# Side-chain substitutions in a nanobody designed against an Alteromonas AlpA family protein

The starting design is a 121-residue nanobody (VHH) with no reliably predicted position on its target, an AlpA family phage regulatory protein from Alteromonas. All structures and binding effects described here are computed predictions, not measurements.

Target sequence, possibly one domain of the protein: MTHIPHLKILRKSEVAETLGISLSGVREKTVHGLLPPFISLGPKKIGYLSHEIQAVISALSVGQGDEEIRKLISELVGKRKQYSEAITQSLFRPVGAEL

Starting nanobody: QVQLVESGGGLVQAGGSLRLSCAASGYTDDFIIIGWFRQAPGKEREGVAAMLNVFRKLLYADSVKGRFTISRDKGKNTVYLQMDSLKPEDTATYYCAAFDNGDLNLEDAHWGQGTQVTVSS

A model of the two together, with the target as the first chain:
């Protein structure tokens, strides 16, 4: 079974607090590809995946620049399908292991 | 704080239908997953149907595909499980569960108290 990262949803204000920037800073970085794309949670509701935000923080902590961060974000987004599949496997295990 | 209340269970003849409801309160609308699980006596709890809100995806166990439908009331915090063409093997306690973090540990989910569904032959 593939390990699932800790999937926690952060609101924009929580991302701003975590990064130590303004709400407009979160929006600007997101638009310029320096934060992962948000996820729609419903009408007028968005969120960010916590593990993706933590990956960006880790990249920043070692001095990676904008292009390195954009590449990282592309890789993170590419993994989202894998997380969906792993969640499916975790929730709906094959019946053959019943007591 | 977070509370899930199931309703709509009962006794029904094989081939019949029931509609379960799960009313949610005291939460932030950030659920990663909300769905239905069931447990028959002497068996492990199993997933029946789920909404992966984070990926806007519906999941069904193979044993219920085509017979059960999960849905959500728009603008309300109520999730439904429409159960059609019921079989005796569908007899179980049905639970609503919501996951508001990514650990997907069934013990960390918010669970309802359960509602009994009994399908007689």

Residues are numbered sequentially along each chain, not by an antibody scheme. Every substitution is made in the binder, on the best design so far, called the baseline.

## 1. V54I

V54I is predicted to leave binding about the same. In the variant, this CDR2 residue lies against target I9, I39 and L49, a hydrophobic patch suited to isoleucine. The starting design offers no reliable contacts for comparison, and it remains the baseline.

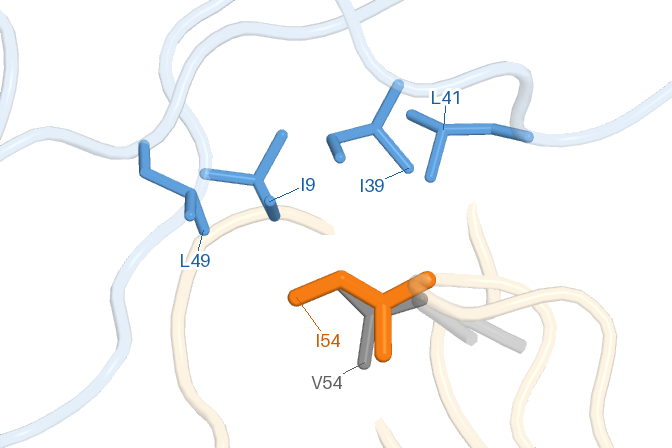
V54I with target I9, I39, L41 and L49; in close-ups, old side chains are gray, new ones orange and target residues blue. These views use one predicted model apiece and draw its polar contacts as dashes; a bond that most other predictions lack is treated as absent in the text.

## 2. L104G

With L104G in place, predicted binding is stronger than for the baseline. The binder now has a defined pose, in which G104 of CDR3 only grazes target S90. Removing the leucine side chain may relieve crowding or free the loop to bend. L104G is carried forward.

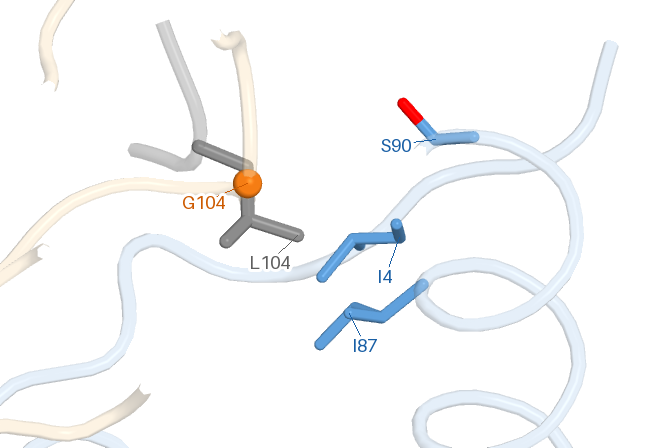
L104G with target I4, I87 and S90.

## 3. L59F

For the L59F variant, predicted affinity declines. L59 in CDR2 rests against target T88 and F92, whereas the variant cannot be placed reliably. The larger, rigid ring may fit poorly there despite being hydrophobic. L59 stays.

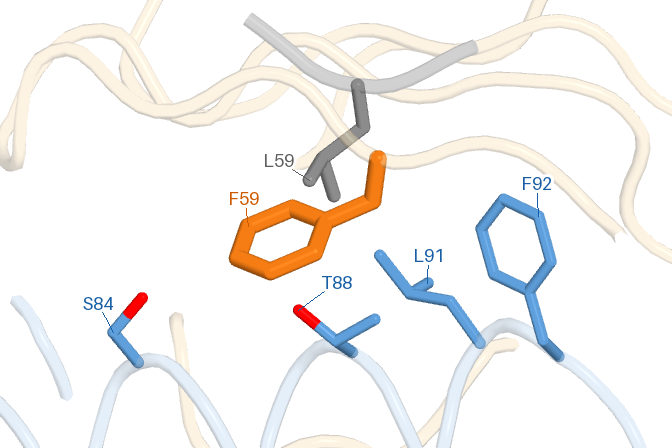
L59F with target S84, T88, L91 and F92.

## 4. R56H+D103I+L106W

In this model, R56H+D103I+L106W appears to leave the binder worse at binding. In the baseline, R56 of CDR2 brushes target S40, while in CDR3, D103 contacts target I4 and L106 lightly touches target L91. The variant's pose is uncertain, and no single substitution can be blamed. None is kept.

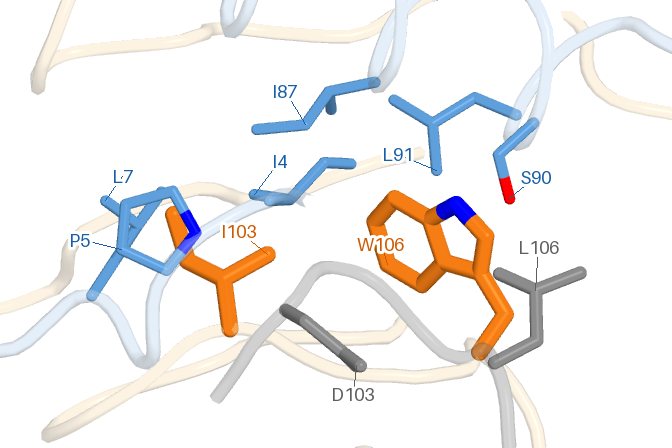
D103I+L106W, with the variant laid onto the earlier pose, beside target I4, P5, L7, I87, S90 and L91.

## 5. D29A+G104A+L106F

The D29A+G104A+L106F variant is predicted to bind worse. Alanine at 29 in CDR1 cannot form the salt bridge that D29 makes with target K45, and the CDR3 substitutions add bulk near target S90 and L91. Either could explain why no dependable pose emerges. The baseline stands.

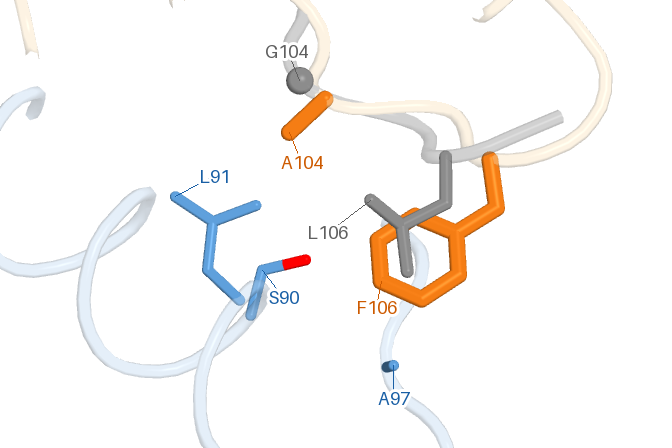
G104A+L106F with target S90, L91 and A97.

## 6. D103N

Assessed for binding, the D103N variant is expected to bind more strongly than the baseline. Both side chains contact target I4, so the contacts alone do not explain the gain. A neutral amide may be easier to accommodate than a carboxylate beside this nonpolar residue. D103N joins the baseline.

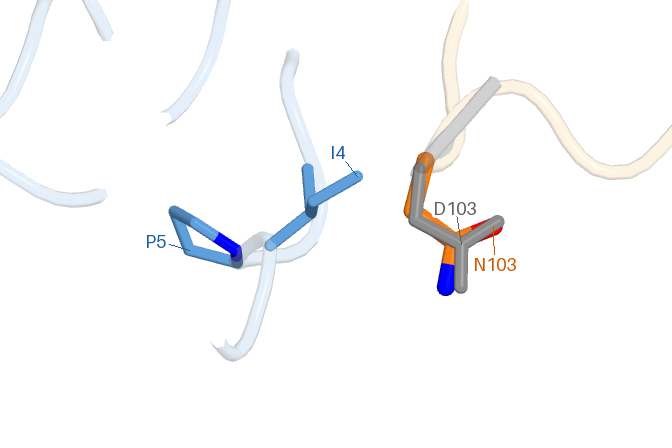
D103N with target I4 and P5.

## 7. G104V

The predicted consequence of G104V is weakened binding. G104 skims target S90 and L91, and with valine the pose becomes uncertain. Together with the earlier leucine result, this suggests that the loop needs the small size or flexibility of glycine. G104 stays.

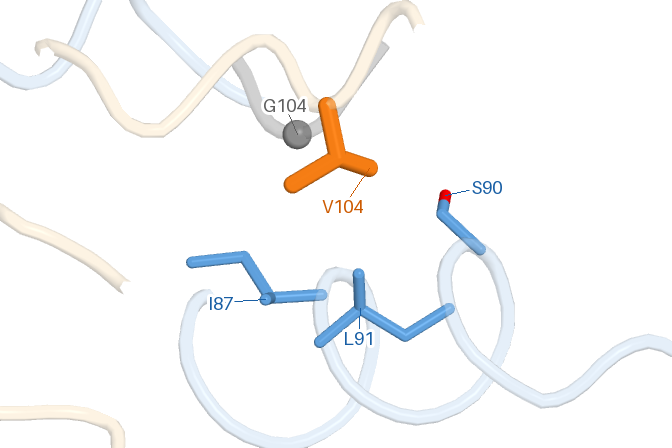
G104V with target I87, S90 and L91.

## 8. D29E+N101V+N103Y

With D29E+N101V+N103Y in place, modelled binding is far weaker. In the baseline, N101 of CDR3 hydrogen-bonds to target H6 and lies against H6 and K8; valine has no polar group for that bond. The other substitutions lengthen the acid paired with target K45 and enlarge the residue beside target I4. The variant has no reliable pose and is dropped, with the cause unresolved.

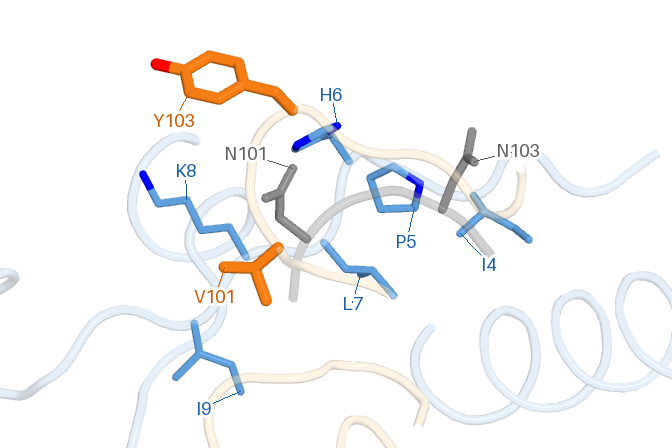
N101V+N103Y, with the variant laid onto the earlier pose, beside target I4, P5, H6, L7, K8 and I9.

## 9. I34T+L59P+F99L

For I34T+L59P+F99L, computed affinity improves. P59 keeps the leucine's contacts with target T88 and F92, and position 34 in CDR1 makes no consistent contact before or after. L99 in CDR3 gives up the phenylalanine's contact with target L91. Binder I33 also leaves L91, and binder D29 no longer nestles against target K45. These losses do not explain the gain, which may reflect loop shape. All three substitutions are carried forward.

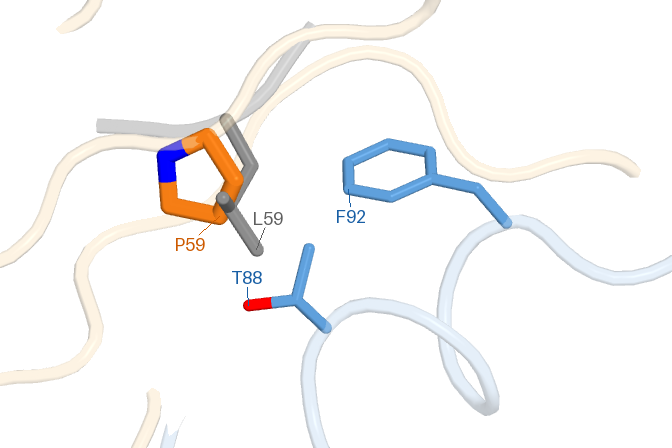
L59P with target T88 and F92.

## 10. N53L+V54I

In this model, N53L+V54I appears to make the binder better at binding. Position 53 in CDR2 only brushes target S40 with either side chain. I54 retains target I9 and L49 and exchanges I39 for L7, which binder F55 ceases to contact. Greater hydrophobicity may suit this surface, but V54I alone was neutral on the starting design, so credit cannot be assigned. The pair enters the baseline.

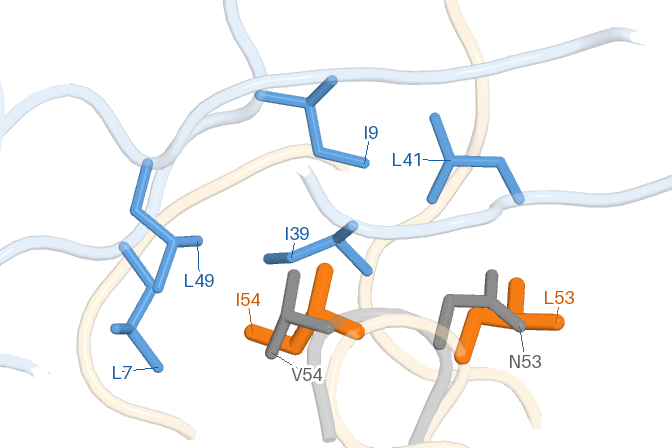
N53L+V54I with target L7, I9, I39, L41 and L49.

## 11. N101V

The N101V variant is predicted to bind far worse. Valine loses the hydrogen bond to target H6 and the contacts with H6 and K8, touching target I9 instead. The pose shifts: binder L52 leaves target I87, and binder I54 leaves target I9 and L49. A salt bridge gained between binder D29 and target K45 does not compensate. N101 appears to hold the binder in register and is retained.

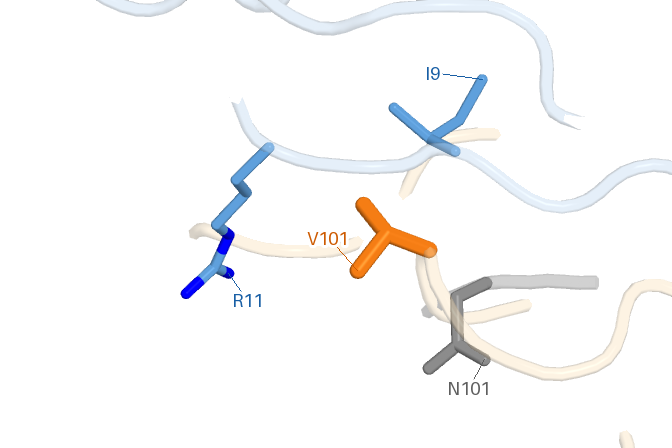
N101V, with the old binder laid onto the new pose, beside target I9 and R11.

## 12. T28D+R56G+L58T

Binding of the T28D+R56G+L58T variant is computed to be stronger than that of the baseline. None of the new residues, in CDR1 and CDR2, touches the target consistently, and the slight contact of R56 with target S40 disappears. Elsewhere, binder I33, L53 and I54 gain contacts with target I87, L41 and I39, respectively. The benefit may therefore be indirect, through better seating of hydrophobic neighbors. All three substitutions are kept.

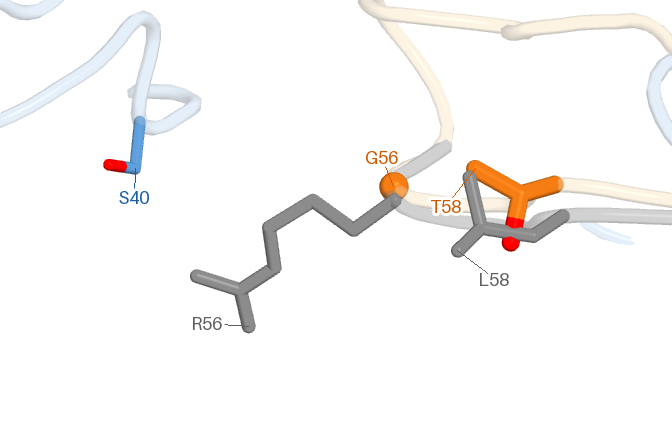
R56G+L58T with target S40.

## 13. P59L+N101T+N103D

The predicted consequence of P59L+N101T+N103D is greatly weakened binding. The restored L59 and D103 keep the same target partners. T101 still hydrogen-bonds to target H6 and adds a bond to the L7 backbone, but no longer lies snugly against H6 and K8. Binder L53 also leaves target L41. The lost packing and the returning charge at 103 may both contribute. The baseline is unchanged.

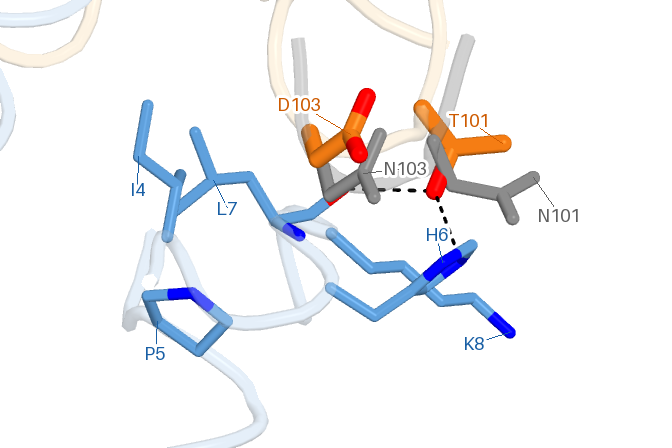
N101T+N103D with target I4, P5, H6, L7 and K8.

## 14. I32F+G104N

With I32F+G104N in place, predicted binding is weaker. F32 in CDR1 keeps target I9 but trades L7 for L41. Where G104 only grazed target I87, N104 contacts L7 and I87 and hydrogen-bonds to the backbone of target P5 and L7. Binder F55 and N101 also gain contacts, but those acquired by I33, L53 and I54 in round 12 vanish. The added bulk may unseat these hydrophobic residues. Neither substitution is kept.

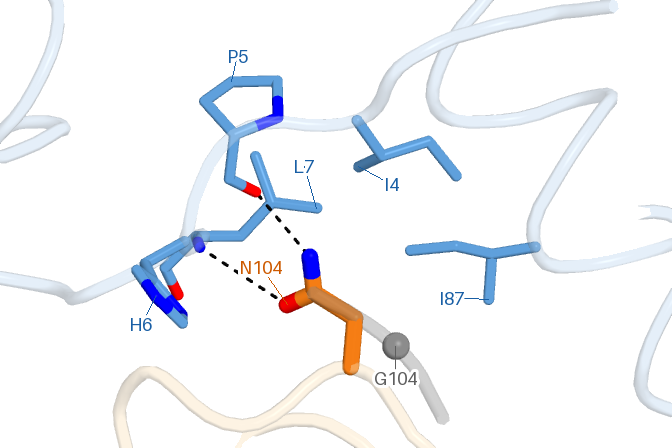
G104N with target I4, P5, H6, L7 and I87.

## 15. L53N+I54K+F55Y

For L53N+I54K+F55Y, predicted affinity declines sharply. In the baseline, L53 meets target L41, I54 sits among target L7, I9, I39 and L49, and F55 rests on the helix bearing target R80, Y83 and S84. All three become more polar, and the variant cannot be positioned with confidence. A lysine charge in the hydrophobic patch is a plausible but untested cause. The baseline stands.

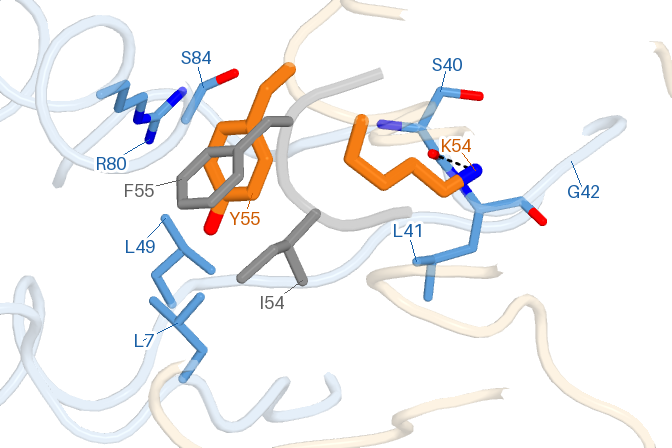
I54K+F55Y with target L7, S40, L41, G42, L49, R80 and S84.

## 16. I54Y+G102H+G104T

In this model, I54Y+G102H+G104T appears to leave the binder far worse at binding. Y54 loses target I39 while hydrogen-bonding to target H51, and H102 loses the backbone hydrogen bond between G102 and target L7. T104 contacts target L7 and hydrogen-bonds to H6, while binder N101 loses its bond to H6 and engages target I9. Binder N103 and I33 leave target I4 and I87, respectively. Replacing both CDR3 glycines may distort the loop. The variant is dropped.

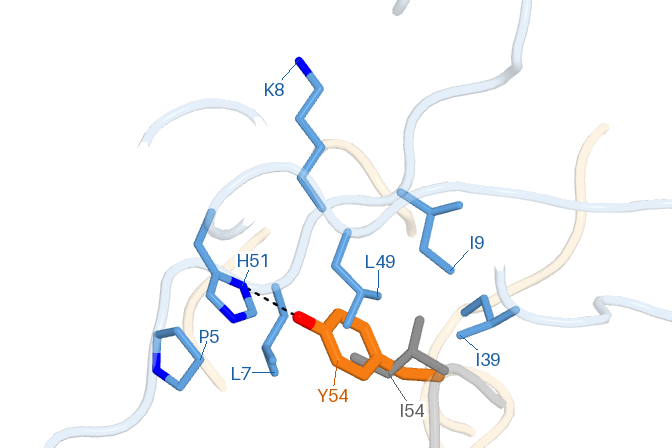
I54Y with target P5, L7, K8, I9, I39, L49 and H51.

## 17. I32T+I54T+N101D

The I32T+I54T+N101D variant is expected to bind far worse. T32 loses target L7, and T54 retains only target L49, although binder F55 picks up L7. D101 stays against target K8 and bonds to H6 and L7 through its backbone. Smaller, polar threonines probably cover the hydrophobic patch poorly, though N101D may share the blame. The baseline is retained.

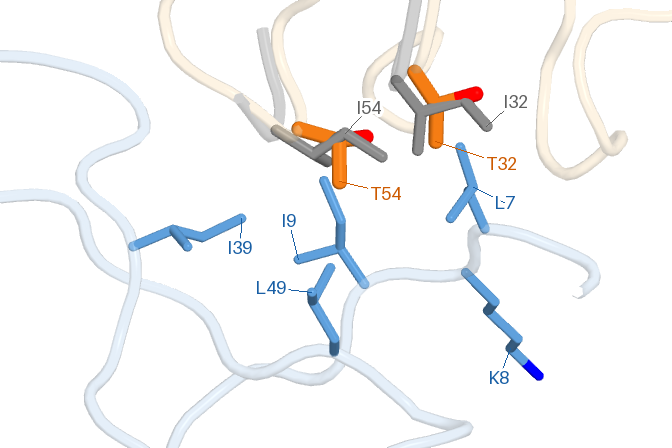
I32T+I54T with target L7, K8, I9, I39 and L49.

## 18. A50D+L52F+N101S

Predicted binding of A50D+L52F+N101S is far weaker than that of the baseline. In CDR2, a charge replaces the alanine against target F92, and a ring replaces the leucine against target I87. Serine shortens the side chain that reaches target H6 and K8. Any of these could account for the lack of a reliable pose, and none is kept.

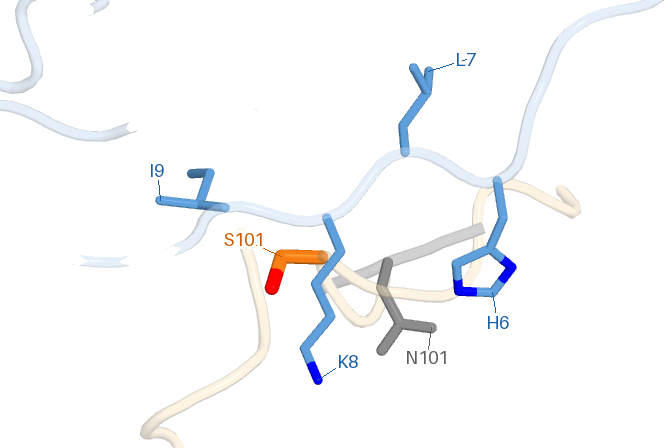
N101S, with the variant laid onto the earlier pose, beside target H6, L7, K8 and I9.

## The final design

The best design is the baseline established in round 12, carrying T28D+I34T+N53L+V54I+R56G+L58T+L59P+F99L+D103N+L104G. It has a confidently modelled interface and is predicted to bind far better than the starting design.

Final sequence: QVQLVESGGGLVQAGGSLRLSCAASGYDDDFIITGWFRQAPGKEREGVAAMLLIFGKTPYADSVKGRFTISRDKGKNTVYLQMDSLKPEDTATYYCAALDNGNGNLEDAHWGQGTQVTVSS

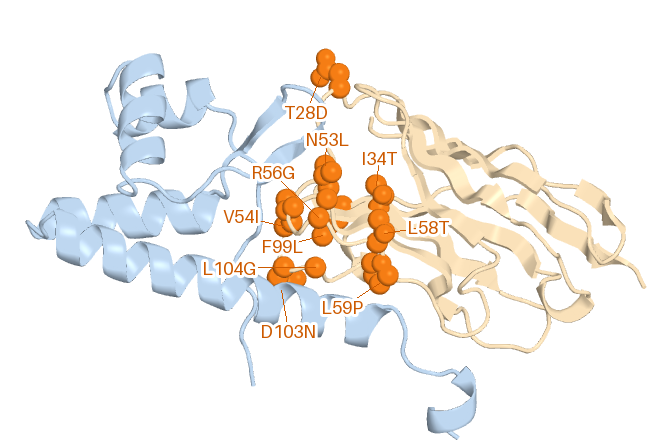
The final complex, with the target pale blue, the binder pale orange and side chains that differ from the start as orange spheres.

## What this target wants from a binder

The predictions favor medium-sized aliphatic side chains over the target's L7, I9, I39, L41 and L49, supplied by binder I32, L53 and I54. The target's helical face also takes nonpolar partners: binder F55 on R80, Y83 and S84, I33 and L52 on I87, L106 on L91, and A50, P59 and A61 around F92.

Along the target's N-terminal loop, the predictions favor binder N101 against H6 and K8, G102 for a backbone bond to L7, neutral N103 beside I4, and glycine at 104. Complementing these, binder D29 and D30 form salt bridges with target R11, and D30 also with K45. In the framework, R72 bonds to the backbone of target L41 and K74 contacts target P43.

The clearest things to avoid are valine at 101, leucine or valine at 104, aspartate at 103 and phenylalanine at 59, each supported by a single substitution. Other replacements at 101 and 104, and polar or aromatic residues at 32 and 54, also fare poorly, though only in combinations. Extra hydrogen bonds do not raise predicted affinity in the variants that also lose existing packing.